The target is a YCII-related domain-containing protein with this sequence: MYLVHAALQPVPPGRPLPADARELLRSAVRPEDRVEHVVVHPEAFPDPVLGVYLLADSLAAAESRTAGFCRRALATVPEFAGWTATKVAAPLVTPFYERLLSAPAGPGRNGPGTFPSS

The starting design was a 66-residue helical minibinder: SKEMRRLAISASRVIILDLYEMIKVYQRQLKNPNISKKDRKDHKQNVKEDKKARAEIKKLLAALLS

Predicted complex (target, then binder):
């Protein structure tokens, strides 16, 4: 199980996400995507964030499948016309965050709990 | 800097919500009797780690907002 993030960027910049963004993206999931859950962070800075929880054989496979899902969903859901997905990757903890946290890192996981070992 | 603090506040809020959602996903899968013994062990460990990480990040967010 992997968590992969994507930054959602509208054209033109500054448009808000559709009100039902999570539900719209969830309904675009197909069985072959192997997506277990979708989460949307509409107030994330600098851009809104899509989180995709999926089954894959590796991190690289999870990121590739998520990028493919994003391209298809944003191309086919009318409310997402003019939106792109960028920075498709497992979430990373910033250097500032790493210096303030002593949390143990989960081995082999790409979830939001990917933090430096204390 | 103010920009670094704003990024840290935003990242903390996002990660707190992501950890909550991940815990729910793992807990739902643990109720499925058909998951493998390996997956059951991994999910139990992930719940434990994610709960601990979430608690620590909530303390950091509180400090950033004070």
């Amino acid at each position: 199980m992997y968590l992969v993030h994507a930054a959602l960027q509208p054209v033109p910049p500054g448009r808000p996400l559709p009100a039902d963004a999570r539900e719209l993206l969830r309904s675009a999931v197909r069985p072959e995507d192997r997506v277990e859950h979708v989460v949307v962070h509409p107030e994330a800075f600098p851009d809104p964030v899509l989180g995709v929880y999926l089954l894959a054989d590796s991190l690289a496979a999870a990121e590739s499948r998520t990028a493919g899902f994003c391209r298809r969903a944003l191309a086919t859901v009318p409310e997402f016309a003019g939106w792109t997905a960028t920075k498709v990757a497992a979430p990373l903890v910033t250097p500032f965050y790493e210096r303030l946290l002593s949390a143990p890192a989960g081995p082999g996981r790409n979830g939001p709990g990917t933090f430096p070992s204390s | 800097s103010k920009e670094m603090r704003r990024l840290a506040i935003s990242a903390s809020r996002v990660i707190i919500l992501d950890l909550y959602e991940m815990i729910k996903v793992y807990q739902r899968q643990l109720k499925n009797p058909n998951i493998s013994k390996k997956d059951r062990k991994d999910h139990k460990q992930n719940v434990k780690e994610d709960k601990k990480a979430r608690a620590e990040i909530k303390k950091l967010l509180a400090a950033l907002l004070s």

The site on the target spans strand residues (L3, H5, E36, H37, V39, H41 and Y53), a helical patch (Y97, L100 and L101) and loops that include M1, F45, R109, G113 and F115. All structures and outcomes described here were computed, and none was measured in an experiment.

Round 1 made two mutations in the binder's first helix, I15W and D18L. The starting design had no reliable placement on the target, so the old residues' contacts were unknown. Predicted affinity fell. The variant could not be placed reliably either, leaving no contacts to explain the loss.

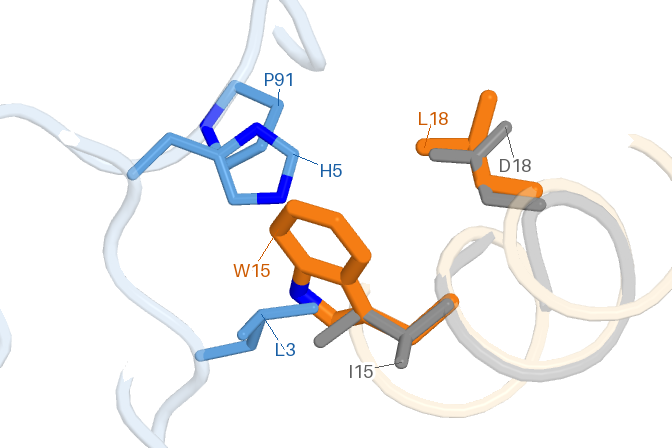
D18L and I15W near target L3, H5 and P91, with the old binder laid onto the new pose (old side chains gray, new ones orange, target residues blue). The close-ups each come from a single predicted structure, whose polar contacts are dashed; the description keeps to bonds found in a majority of the models.

Round 2 went back to the start and tried D50Q in the second helix, where the aspartate's partners were likewise unknown. Predicted affinity held about level. The neutral glutamine lay against target F115, but without a clear benefit it was not kept.

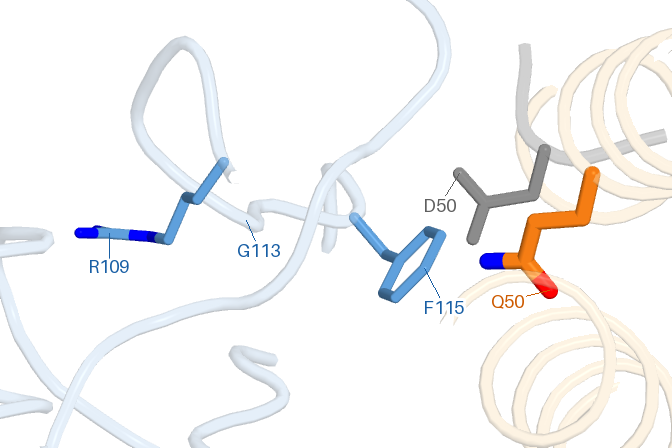
D50Q beside target R109, G113 and F115.

Round 3, still on the unplaced starting design, paired V25I in the first helix with I57F in the second. Predicted affinity rose, making this the best design so far. The binder now had a defined pose, with I25 nestled against target M1 and Y53 and F57 just grazing target V93. Isoleucine's extra carbon may have improved the hydrophobic fit, though the gain cannot be assigned to either mutation alone.

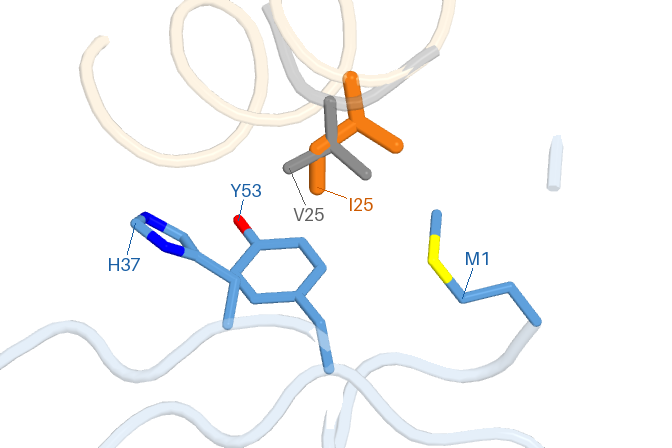
V25I beside target M1, H37 and Y53.

In round 4 the mutations were A11F and D18P. A11 had no lasting contact with the target, whereas D18 rested on target L3, hydrogen-bonded to H5 and H41, and made a backbone hydrogen bond to Y53. Predicted affinity fell sharply, and the pose became uncertain. Proline cannot replace aspartate's side-chain hydrogen bonds and tends to disrupt helices, although the bulky F11 may also have contributed.

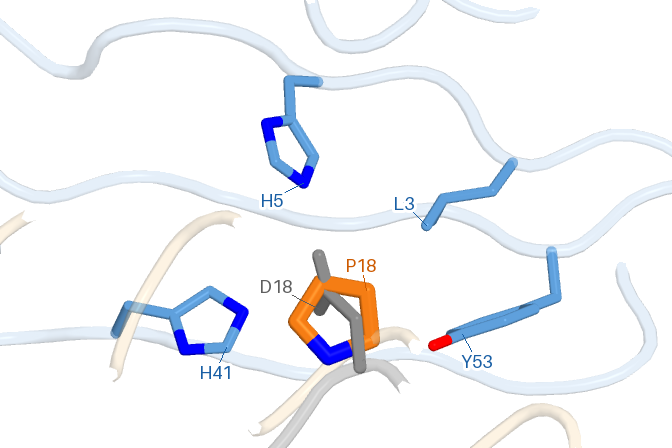
D18P, with the variant laid onto the earlier pose, among target L3, H5, H41 and Y53.

Round 5 replaced two serines through S10W and S12L. S10 had sat against target F45 and hydrogen-bonded to its backbone, while S12 had no regular partner. The result was a large fall in predicted affinity, with no dependable pose. Tryptophan was plausibly too big for the close approach to that loop, but the leucine's effect was not tested separately.

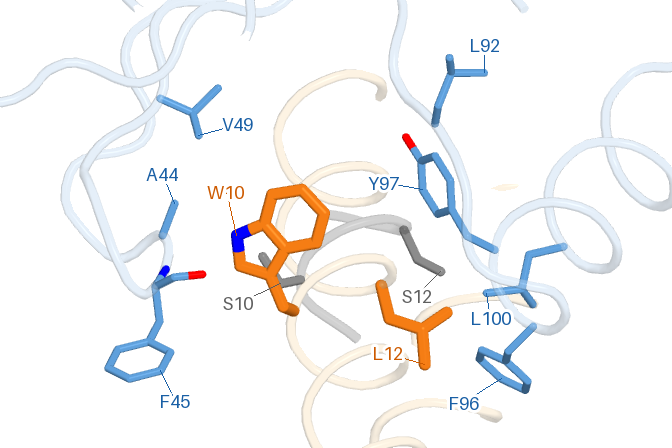
S10W and S12L with target residues including A44, F45, F96 and Y97.

Round 6 combined D18Y with I25V, changing the aspartate bonded to target H5 and H41 and the isoleucine lying on target M1 and Y53. Predicted affinity fell steeply. The binder no longer had a clear position, perhaps because it had both exchanged a compact hydrogen-bond acceptor for a large ring and given up some hydrophobic packing.

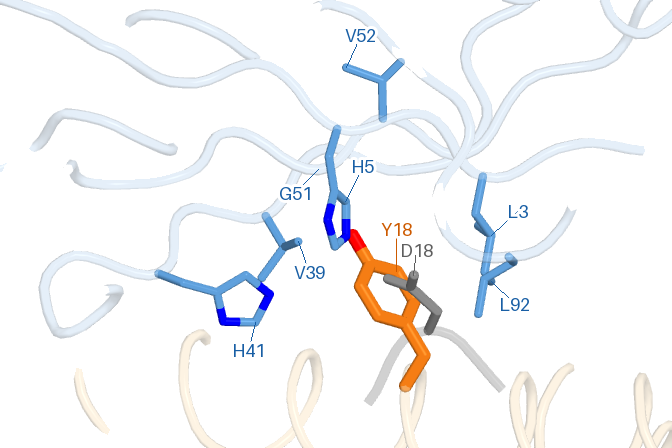
D18Y among target L3, H5, V39 and H41.

Round 7 tested I25A alone, trimming the side chain that touched target M1 and Y53. Predicted affinity fell. The binder shifted, and alanine reached M1 but not Y53, suggesting that this position needs enough bulk to cover the tyrosine as well.

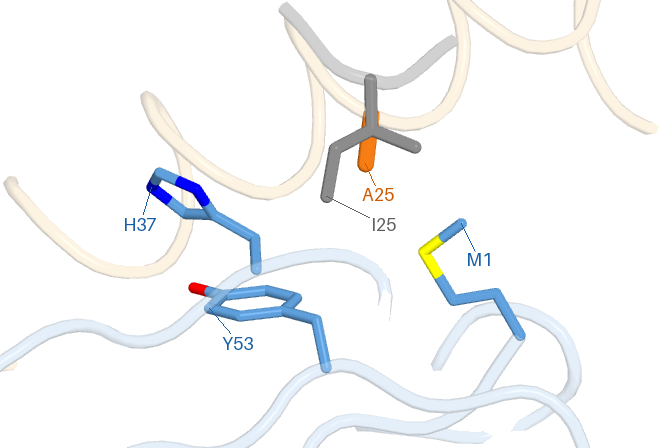
I25A next to target M1, H37 and Y53.

Round 8 brought F57M, at a residue that had only brushed target V93. There was little change in predicted affinity, and phenylalanine stayed. M57 found no consistent partner; in a shifted pose, binder L60 met target F96 while binder E21 left target V39. The aromatic ring seemed dispensable in this design.

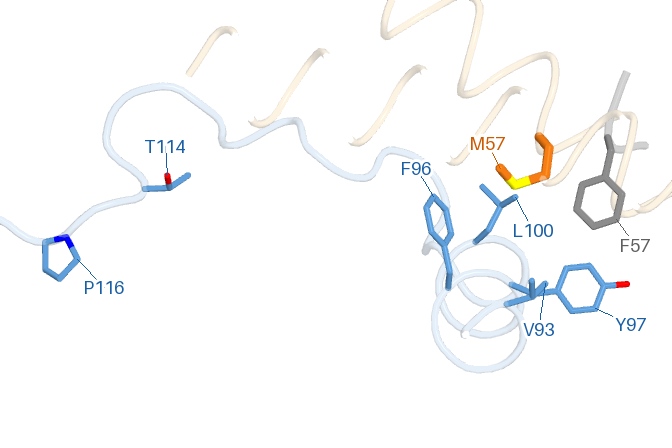
F57M with target V93, F96, Y97 and L100.

Round 9 made the single mutation D18Q, opposite the aspartate's hydrogen-bond partners, target H5 and H41. Predicted affinity fell a long way, and no trustworthy pose remained. Glutamine can form hydrogen bonds too, but it is longer and uncharged, so the histidines probably favor aspartate's reach, its charge or both.

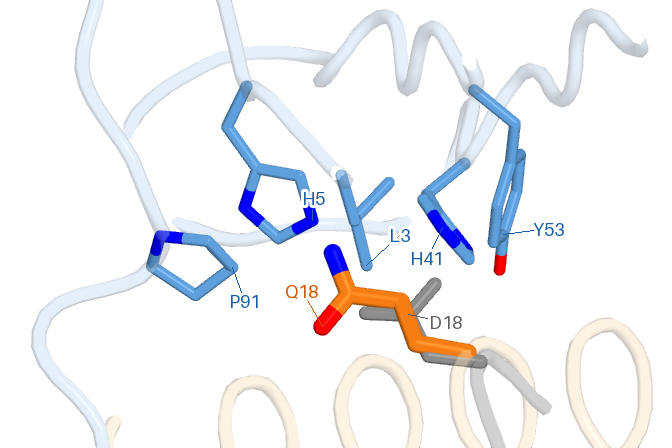
D18Q, with the variant overlaid on the earlier pose, near target L3, H5, H41 and Y53.

In round 10, S10V replaced the serine bonded to the backbone of target F45. A sharp fall in predicted affinity followed, and the binder could not be placed with confidence. Valine is only modestly larger, but it is branched and has no hydroxyl. Together with round 5, this suggests that the loop needs a small hydrogen-bonding partner.

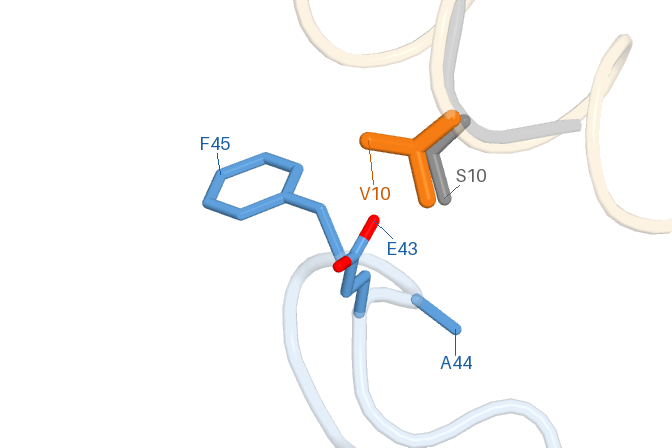
S10V, with the variant laid onto the earlier pose, beside target E43, A44 and F45.

Round 11 introduced I15A, shortening a side chain that had leaned on target V93. Predicted affinity rose substantially, and the mutation joined the best design so far. The pose shifted, and alanine made no persistent contact, so its own interactions do not explain the gain. One possibility is that isoleucine had kept the helix from seating well.

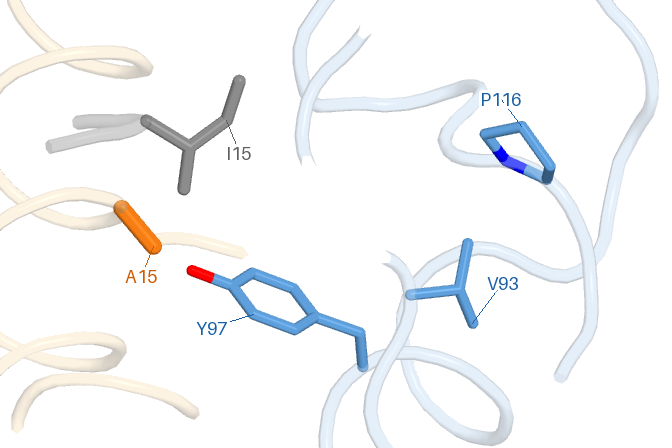
I15A near target V93, Y97 and P116.

Round 12 tried R6V and E56I on that new background. R6 had lain against target F45, and E56 had skimmed target L100. Predicted affinity stayed about where it was, so neither was retained. Valine kept the F45 contact, and as the binder moved, I56 met target F96 and binder A53 met target Y97. The added hydrophobic contact brought no evident net benefit.

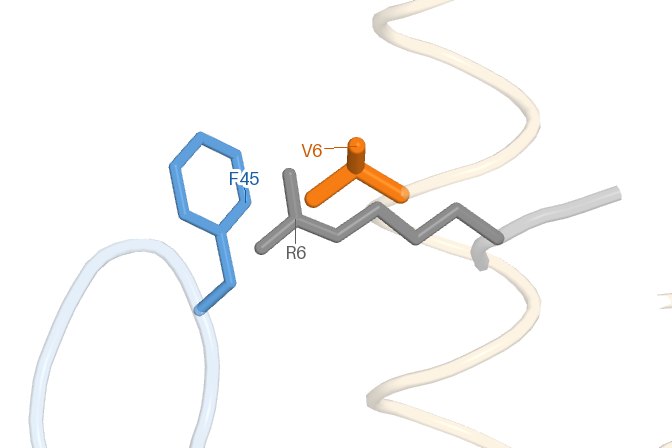
R6V beside target F45.

Round 13 made I25E, at an isoleucine that by now rested on target H37 and Y53. Predicted affinity fell heavily. In the altered pose, glutamate touched only target M1. Like alanine, it lost Y53, and shielding a charged group from water probably carried a further cost.

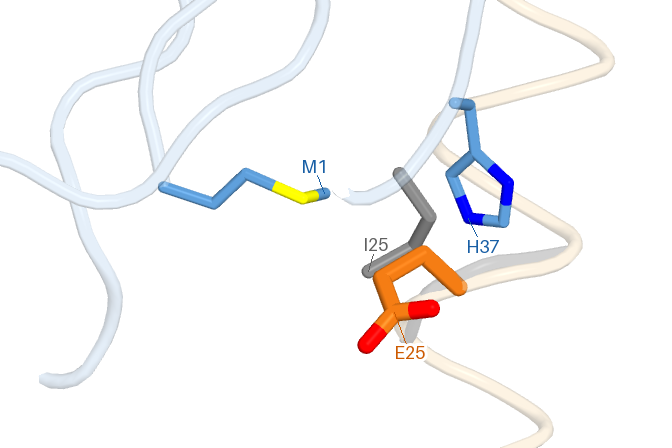
I25E near target M1 and H37, with the old binder laid onto the new pose.

Round 14 paired M22E with Q29K. M22 had contacted target M1 and Y53, while Q29 only just reached M1. Predicted affinity rose, and both mutations were carried forward. E22 stayed against Y53 and formed a salt bridge with target R109, and K29 formed another with target E36, although the shifted pose drew binder E21 away from Y53. Matching opposite charges likely helped, but each mutation's share is unknown.

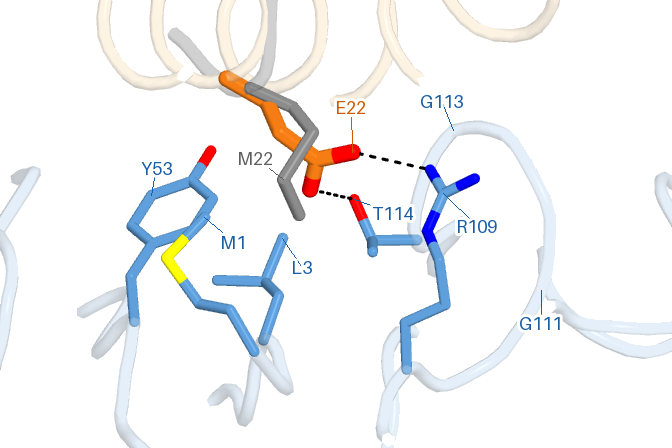
M22E among target M1, L3, Y53 and R109.

Round 15 applied E3L and E22F. E3 had touched target F45, and E22 held the Y53 contact and the bridge to R109. Predicted affinity was essentially unchanged, and the glutamates stayed. The leucine still met F45, while F22 gave up the salt bridge and spread across target M1, L3, Y53 and F115. The binder also moved, bringing its E21 to target Y53 and its F57 to target L101. Broader packing may have offset the lost charge pair.

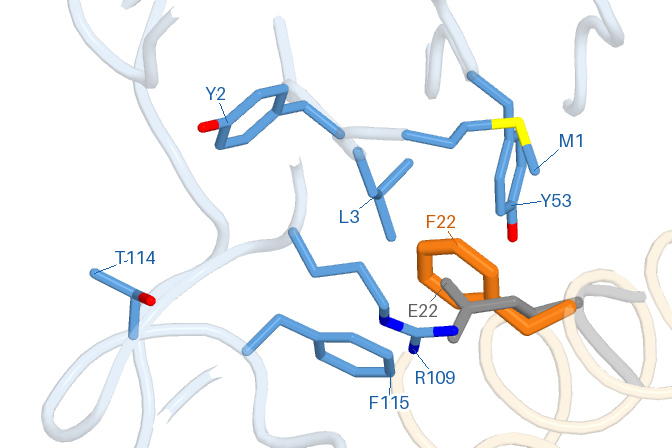
E22F with target M1, L3, Y53, R109 and F115.

Round 16 tested K52I at a second-helix lysine with no stable target contact. Predicted affinity hardly moved, and the mutation was left out. Isoleucine made only glancing contact with target L101, probably too little to matter.

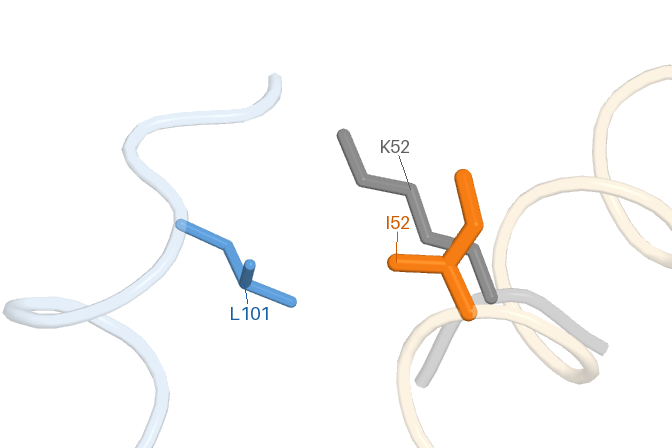
K52I near target L101.

The best design overall came from round 14 and carried I15A, M22E, V25I, Q29K and I57F: SKEMRRLAISASRVAILDLYEEIKIYQRKLKNPNISKKDRKDHKQNVKEDKKARAEFKKLLAALLS

Its predicted affinity was far above that of the start, and its interface was modelled with confidence. The first helix ran from the target's F45 loop across the strands to E36, while the second met R109, F115 and Y97.

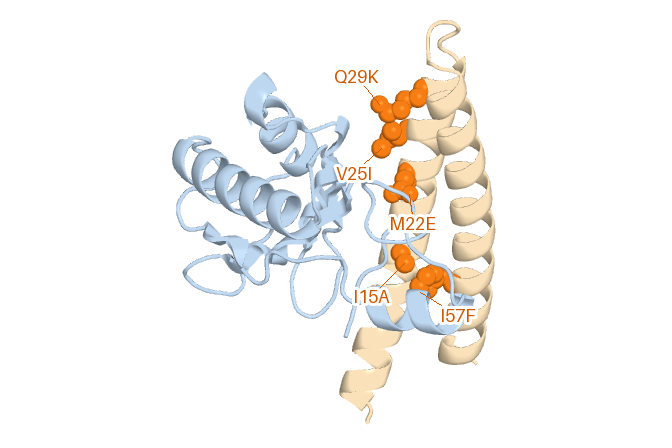
The whole final complex, with the target pale blue, the binder pale orange and side chains that differ from the start as orange spheres.

For this target, the predictions favor two short polar side chains on the binder's first helix: serine at 10 for the backbone of target F45, and aspartate at 18 for target H5 and H41. Position 25 is best served by a sizeable hydrophobic residue such as isoleucine, covering target M1, H37 and Y53, while position 15 does better with alanine than with isoleucine. Glutamate at 22 and lysine at 29 are favored together, facing target R109 and E36, though phenylalanine at 22 was tolerated alongside E3L.

On the second helix, the final model has binder N46, E49 and D50 gathered around target R109, with binder A53 and F57 against target F115, although the rounds did not establish that these contacts are required. The predictions argue against replacing S10 or D18, shrinking or charging I25, and restoring bulk at 15. They also give little reason to add hydrophobic residues at binder positions 3, 6, 52 or 56.